# Antibody Fv substitutions against a DUF1799 domain-containing protein

The target was a DUF1799 domain-containing protein from Gammaproteobacteria.

Target sequence: MIDKIAGQKSDAPDIQPGNEITVRLFFSVATQWLWVNSGFSSTRVGLNYPAVDVRAKTKPDYLALQPEQQEWVWDGIQRMEAAALKVWNSKD

Starting Fv, with each chain numbered sequentially: VH: QVQLVQSGAELKKPGASVKLSCKASGYTFTSYWISWVKQATGQGLEWIGEIDTDDGDTYYNEKFKGRATLTADKSTSTAYMELRSLRSEDSAVYFCARVDYEENKVIWGTGTTVTVSS VL: DIQMTQSPSSLSASVGDRVTITCKASDHVYNQLAWYQQKPGQAPRLLISGANTLGTGVPSRFSGSGTGKDYTLTISSLQPEDFATYYCQQTASIPVTFGGGTKVEIK

Folding the sequences together gives this model.
């Protein structure tokens, strides 16, 4: 079931609670993007993961997760990061 | 030492084209992008686009896409902006600029006045 | 496109006054914001980059602040050489866009 929903392997039965935590964390760190400058324009290149980690550790629902479930949150953050960068940095 | 010297004033009729030059000196031309900015008389500033002088990759304001072309000639350390199908609202001063993020400053060209008049 | 709304469009102030100019973005610009000064017949001059970082050679009476969509340029004690037009610029999104300008006149 998890493979069908997330497109991932099925060893994470509580992925739905982790998805909510991941989404909330991702949007709560919207100010923590790293930028590279070229000419006048600036481009996002990735998240400041030390800052994201500090933010995550203020959230009781994240802290209540088992270590394996916490890893799924971080995997989710990385996937959301990649998707956002693709949208923002596409010339097309 | 670092300079961007732009070509002289242009007087054009509607429908014509103009190609403005921006000659760089005092630094390694391919190490910095060149940006272009329009300022109509008594008006604010409008970004036209910018070019990576090393590989020629370009980024445009959609408002100017299809009419503006940015190029760079590494052998002469000169950037160019061509604007086609000129109209009266294209009358402006056009600046080239080089942003220096390490020195936290912008080097502006001398500006070129383009007048489009019927 | 991110629109930059500057206010006021003009102001008059005396030497020694504290001057505040505001710039509101139509969307978040994440401190990717600069301030420029321009005098008649001259190219613009960078004052502030990254919302709050003073440009090289810029007097410390200039400062920038703000986050999100709302940014401010402050001149703590206006000098005779400070009458000019001031522009904000966002660089977070293509096209790069400028505010409409604020003309500062000395009384």

All structures and effects on binding described here were computed, and none was measured experimentally.

## Light Ile32, Ile89, Val92 and Leu96

The first mutant had isoleucine in place of both Gln32 (CDR-L1) and Gln89, valine in place of Ala92 and leucine in place of Val96 (all CDR-L3). It greatly underperformed the starting design in silico and gave no reliable complex. Originally, light Gln32 and Ala92 touched target Trp35, Gln32 hydrogen-bonded to target Ser42, and light Gln89 and Val96 lay against target Phe40. Added branching may have crowded these surfaces. The starting design remained the incumbent.

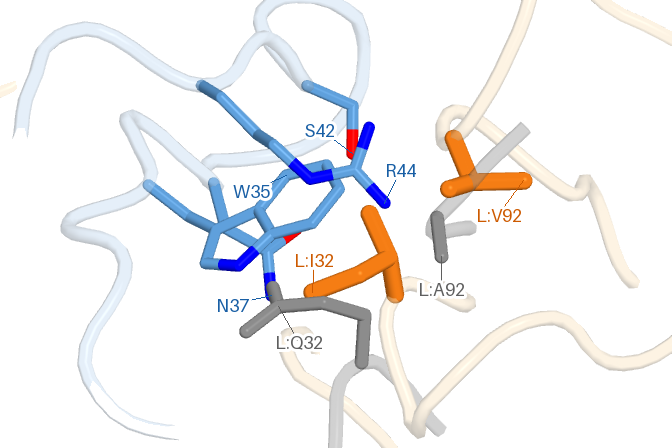
Light isoleucine in place of Gln32 and valine in place of Ala92 near target Trp35, Asn37, Ser42 and Arg44, with old side chains gray, new ones orange and target residues blue. Only one of the repeated predictions is pictured each time, with dashes for its possible hydrogen bonds; a bond that most other predictions lack is treated as absent in the text.

## Heavy Tyr58 and His101

Tyrosine in place of Thr58 (CDR-H2) and histidine in place of Tyr101 (CDR-H3) left predicted binding essentially unchanged. Heavy position 58 bonded to target Lys91 through its backbone, which either residue could do. Heavy His101 kept the tyrosine's bond to the target Gly39 backbone and added bonds to Asn37 and the Ser38 backbone. The extra bonds brought no evident benefit, and the incumbent stayed.

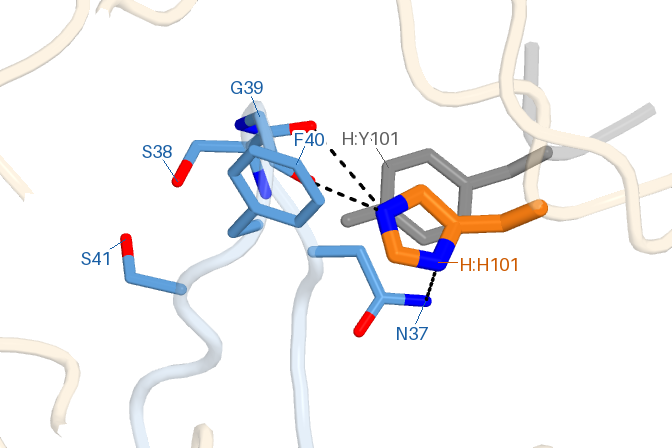
Heavy histidine in place of Tyr101 beside target Asn37 through Ser41.

## Heavy Met50 and light Glu32

Methionine in place of heavy Glu50 (CDR-H2), with glutamate in place of light Gln32, was predicted to diminish binding sharply and was discarded. No dependable binding mode emerged. Heavy Glu50 had hydrogen-bonded to the target's Ser41 side chain and its Phe40 and Ser41 backbone, a role methionine is poorly equipped to fill. The new charge beside target Trp35 may also have been costly.

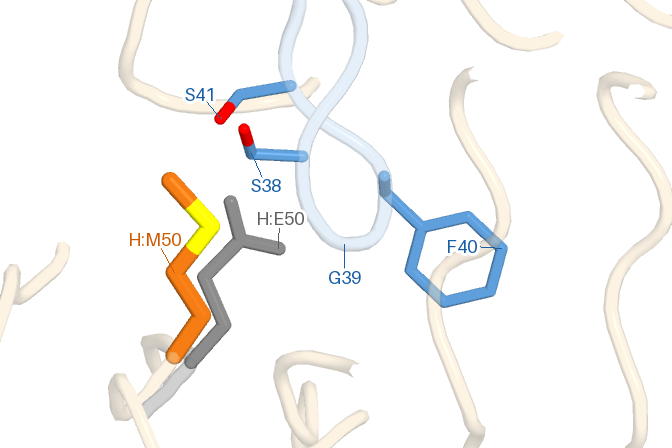
Heavy methionine in place of Glu50, overlaid on the earlier pose, with target Ser38 through Ser41.

## Heavy Asp35, Leu50 and Trp97, and light Val92

This mutant combined heavy aspartate in place of Ser35 (CDR-H1), leucine in place of Glu50 and tryptophan in place of Ala97 (CDR-H3) with light valine in place of Ala92. It was expected to reduce affinity severely, and its placement was uncertain. Heavy Ser35 and Ala97 had lined the pocket around target Phe40, where a buried charge or a bulky ring would probably fit badly. Leucine also could not supply the hydrogen bonds of heavy Glu50. Nothing was carried forward.

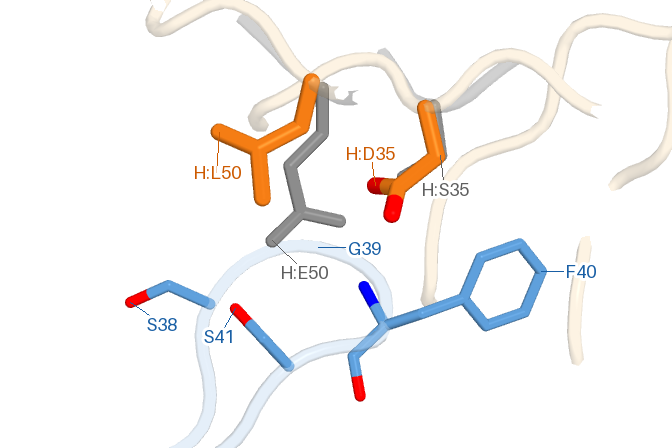
Heavy leucine in place of Glu50 and aspartate in place of Ser35, overlaid on the earlier pose, with target Ser38 through Ser41.

## Heavy Gln58 and light Trp89

With glutamine in place of heavy Thr58 and tryptophan in place of light Gln89, the Fv underperformed the incumbent by a wide margin in silico. The complex could not be modelled with confidence. Heavy position 58 had needed only its backbone to reach target Lys91, so the likelier cause was tryptophan taking up room needed by target Phe40. The incumbent was retained.

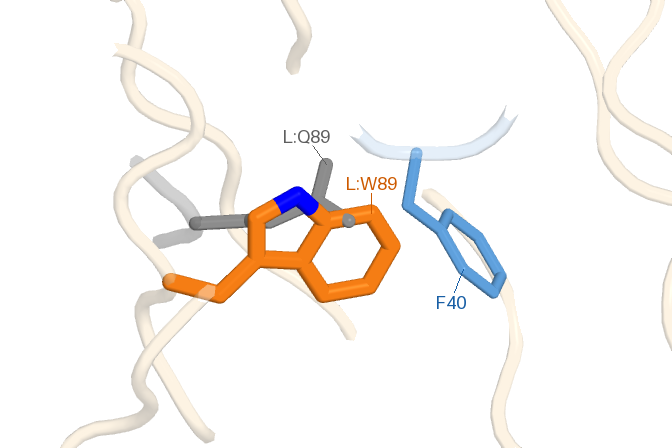
Light tryptophan in place of Gln89 beside target Phe40.

## Heavy Leu97 and light Phe30

Leucine in place of heavy Ala97 and phenylalanine in place of light Tyr30 (CDR-L1) were predicted to diminish binding greatly, and both were dropped. No trustworthy pose resulted. Light Tyr30 had rested on target Ala30, Trp35 and Arg44, and phenylalanine preserved its ring. Crowding of target Phe40 by leucine seemed more plausible, although the missing hydroxyl could have mattered.

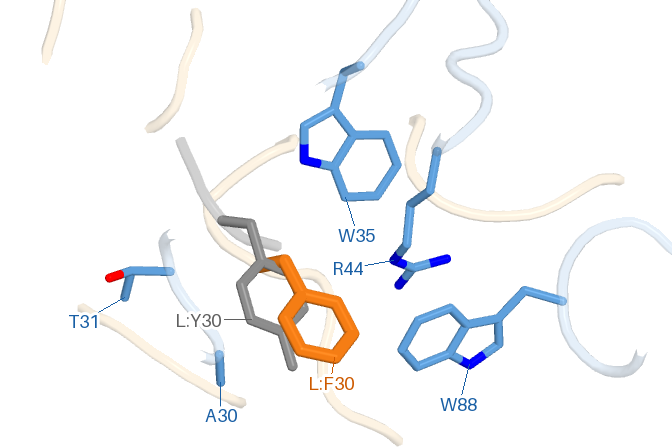
Light phenylalanine in place of Tyr30 with target Ala30, Thr31, Trp35, Arg44 and Trp88.

## Heavy Tyr58 and His101, and light Pro91 and Lys94

Heavy tyrosine in place of Thr58 and histidine in place of Tyr101 returned, joined in CDR-L3 by proline in place of Thr91 and lysine in place of Ile94. The mutant outperformed the starting design in silico and became the incumbent.

Light Pro91 gave up threonine's contact with target Phe40 and its side-chain bond to Ser42, but kept the backbone pairing with Ser42 and settled against Ser41. Light Lys94 touched target Ser41 as isoleucine had, while its amine could also bond to Thr43 and the Ser42 backbone. Heavy Tyr58 now leaned on target Lys91, His101 bonded to target Asn37 and Gly39, and the unchanged heavy Tyr59 bonded to target Thr43. Because the heavy pair alone had been neutral, the light pair probably made the difference, perhaps by better matching this polar strand.

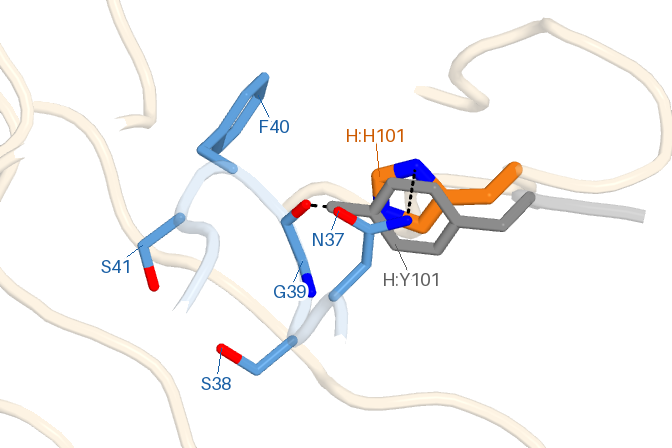
Heavy histidine in place of Tyr101 with target Asn37 through Ser41.

## Heavy Asn52 and light Leu32

Asparagine in place of heavy Asp52 (CDR-H2) and leucine in place of light Gln32 were expected to enhance affinity, making this mutant the new incumbent. Neither residue at heavy position 52 touched the target consistently. Light Leu32 lost glutamine's bond to target Ser42 but offered a nonpolar surface to Trp35, and light Tyr30 gained a bond to target Arg44. Better hydrophobic packing was a reasonable explanation, though an indirect effect of removing the aspartate's charge remained possible.

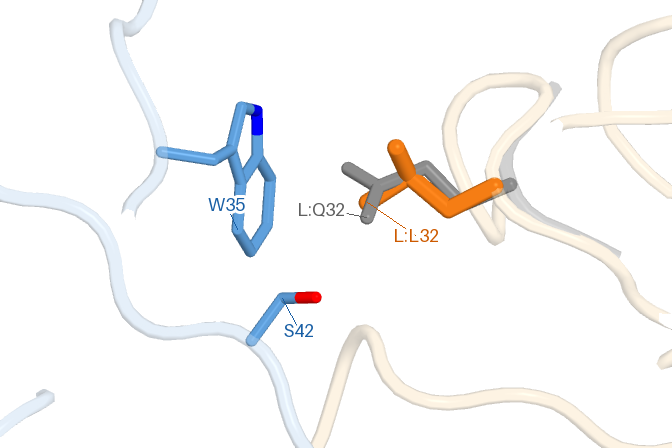
Light leucine in place of Gln32 beside target Trp35 and Ser42.

## Heavy Thr58 and light Arg32, Thr91 and Ile94

The next mutant had heavy threonine in place of Tyr58 and, in the light chain, arginine in place of Leu32, threonine in place of Pro91 and isoleucine in place of Lys94. It underperformed in silico, so the incumbent stood. Light Arg32 still reached target Trp35, and light Thr91 regained contact with target Phe40. However, the bonds from light Lys94 and heavy Tyr59 to target Thr43 disappeared, as did the packing of heavy Tyr58 on target Lys91. These losses were consistent with a useful role for Thr43 without proving it.

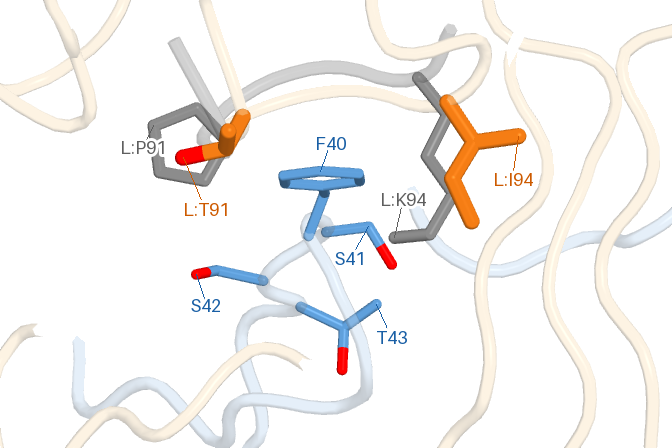
Light threonine in place of Pro91 and isoleucine in place of Lys94 along target Phe40 through Thr43.

## Heavy Ala35, Phe59 and Leu106, and light Gly92

Heavy alanine in place of Ser35, phenylalanine in place of Tyr59 (CDR-H2) and leucine in place of Val106 (CDR-H3), plus light glycine in place of Ala92, were predicted to diminish binding. Heavy Ala35 still met target Phe40, and Leu106 reached it more fully than valine had. Heavy Phe59, lacking a hydroxyl, lost the bond to target Thr43 and also left Ser38, while light Gly92 only grazed target Trp35. Those losses may have outweighed the added packing, and the mutant was set aside.

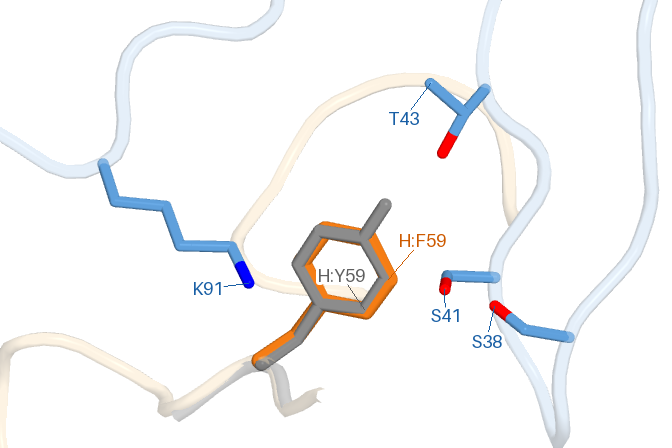
Heavy phenylalanine in place of Tyr59 with target Ser38, Ser41, Thr43 and Lys91.

## Heavy Ile97 and light Leu91

Isoleucine in place of heavy Ala97 and leucine in place of light Pro91 were expected to reduce affinity considerably. Both larger side chains touched target Phe40, and the backbone pairing with target Ser42 survived. Yet Phe40 lost contact with heavy framework residues Trp47 and Trp108, suggesting that the added bulk displaced it within its pocket. Neither substitution was kept.

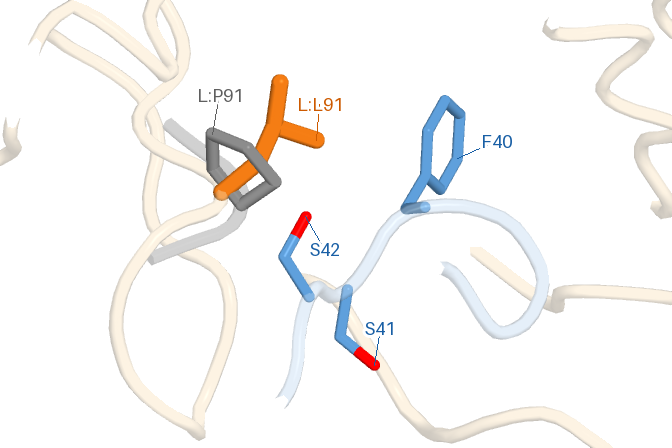
Light leucine in place of Pro91 with target Phe40, Ser41 and Ser42.

## Heavy Pro99 and Val101, and light Val32 and Thr91

A mutant with heavy proline in place of Val99 (CDR-H3) and valine in place of His101, plus light valine in place of Leu32 and threonine in place of Pro91, badly underperformed in silico. It had no credible docked structure and was rejected. Heavy Val99 had covered target Gly39 and Phe40, and proline may have distorted its loop. Valine could not reproduce the polar contacts of heavy His101 and had less reach than light Leu32 toward target Trp35.

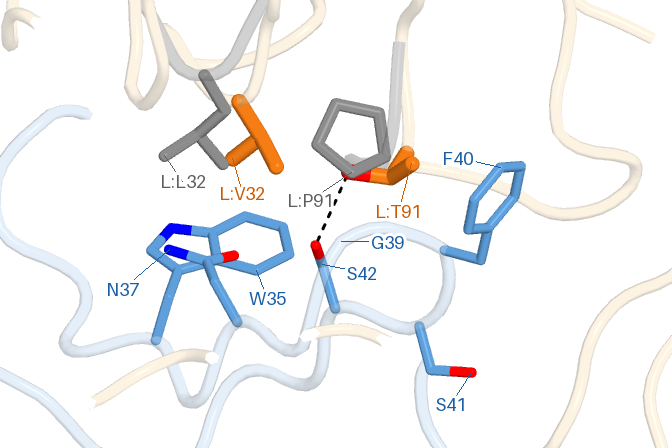
Light threonine in place of Pro91 and valine in place of Leu32 with target Trp35, Asn37 and Gly39 through Ser42.

## Heavy Pro33, Ala57 and Asn97, and light Tyr94

Heavy proline in place of Trp33 (CDR-H1), alanine in place of Asp57 (CDR-H2) and asparagine in place of Ala97 accompanied light tyrosine in place of Lys94. Together they were predicted to diminish binding steeply, and the incumbent was unchanged. The pose was unreliable, so no cause could be singled out. The substitutions removed the ring against target Ser38, the salt bridge to Lys91 and the amine bonded to Thr43, while placing a polar amide beside Phe40.

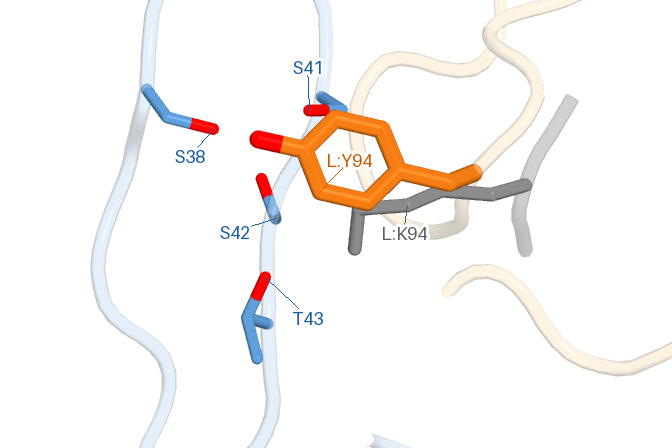
Light tyrosine in place of Lys94, overlaid on the earlier pose, with target Ser38, Ser41, Ser42 and Thr43.

## Heavy Phe58, Phe59 and Asn99, and light His92

Heavy phenylalanine in place of both Tyr58 and Tyr59 and asparagine in place of Val99, with light histidine in place of Ala92, were expected to reduce affinity markedly. Both rings still touched target Lys91, but heavy Phe59 could not bond to target Thr43. Heavy Asn99 bonded to the target Gly39 backbone, while target Phe40 lost heavy Val37 and Trp47. Light His92 touched target Trp35, which light Tyr30 no longer did. Disturbed packing around both target aromatics probably outweighed a new salt bridge from heavy Lys65 to target Asp92. The mutant was not adopted.

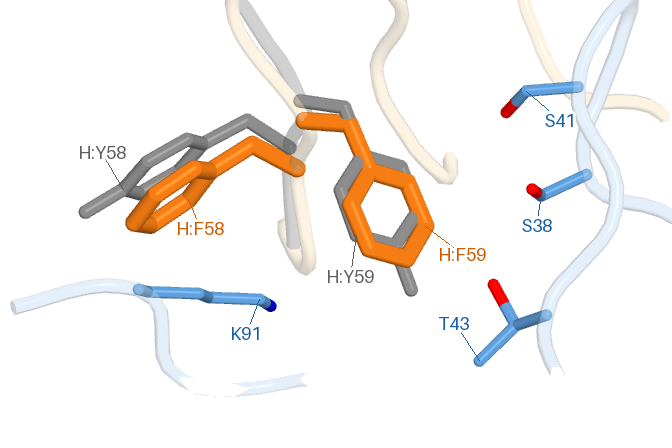
Heavy phenylalanine in place of Tyr58 and Tyr59 with target Ser38, Ser41, Thr43 and Lys91.

## Heavy Asp59 and light Val32

With aspartate in place of heavy Tyr59 and valine in place of light Leu32, the Fv underperformed the incumbent substantially in silico and did not replace it. Heavy Asp59 lost target Ser38 and Thr43 and scarcely reached Lys91, despite their opposite charges. Light Val32 only brushed target Trp35, and light Tyr30 lost its bond to target Arg44. Both new side chains appeared too short.

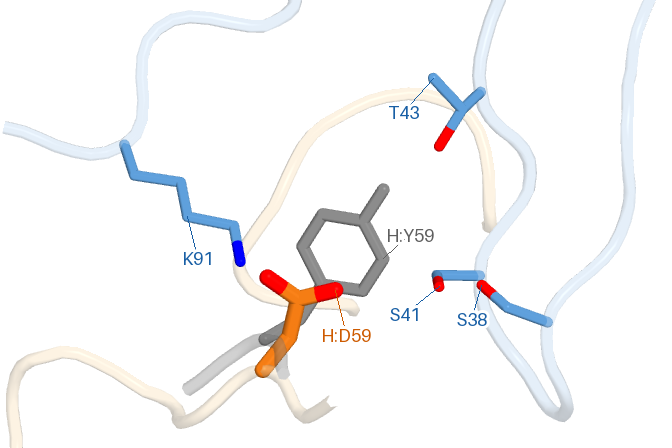
Heavy aspartate in place of Tyr59 with target Ser38, Ser41, Thr43 and Lys91.

## The resulting Fv and the target's preferences

The best design carried heavy Asn52, Tyr58 and His101 with light Leu32, Pro91 and Lys94. It far outperformed the starting Fv in silico, and its interface was modelled with moderate confidence.

Final sequence: VH: QVQLVQSGAELKKPGASVKLSCKASGYTFTSYWISWVKQATGQGLEWIGEINTDDGDYYYNEKFKGRATLTADKSTSTAYMELRSLRSEDSAVYFCARVDHEENKVIWGTGTTVTVSS VL: DIQMTQSPSSLSASVGDRVTITCKASDHVYNLLAWYQQKPGQAPRLLISGANTLGTGVPSRFSGSGTGKDYTLTISSLQPEDFATYYCQQPASKPVTFGGGTKVEIK

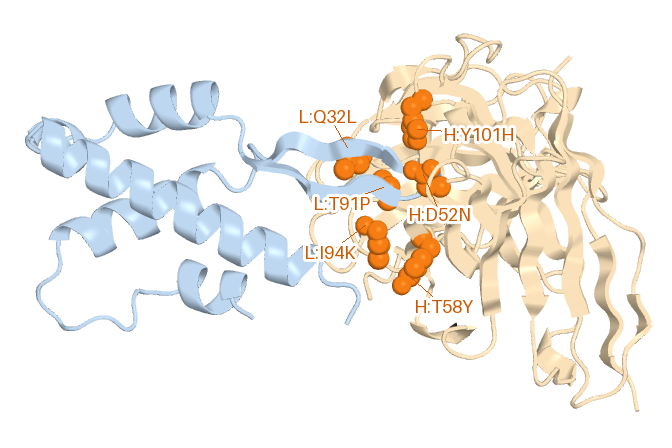
The final complex, with the target pale blue, the Fv pale orange and side chains differing from the start as orange spheres.

The predictions favored enclosing target Phe40, in the loop between two strands, in a pocket formed by heavy Ser35, Val37, Trp47, Ala97, Val99 and Trp108 and light Tyr36, Gln89 and Val96. Every mutant that enlarged heavy Ala97 or replaced light Gln89 fared much worse, though always alongside other substitutions.

Along the flanking strands, the models favored polar partners: heavy Glu50 for target Ser38, Ser41 and the nearby backbone, and heavy Tyr59 and light Lys94 for target Thr43. Light Pro91 paired with target Ser42 through its backbone. Heavy His101 bonded to target Asn37, without a demonstrated advantage over tyrosine. Target Trp35 was best served by light Leu32, Tyr30 and a small Ala92, and target Lys91 by the charge of heavy Asp57 and the rings of heavy Tyr58 and Tyr59.

The predictions argued against crowding the Phe40 pocket or burying charge in it, making heavy position 50 nonpolar, removing the hydroxyl of heavy Tyr59, and shortening light Leu32.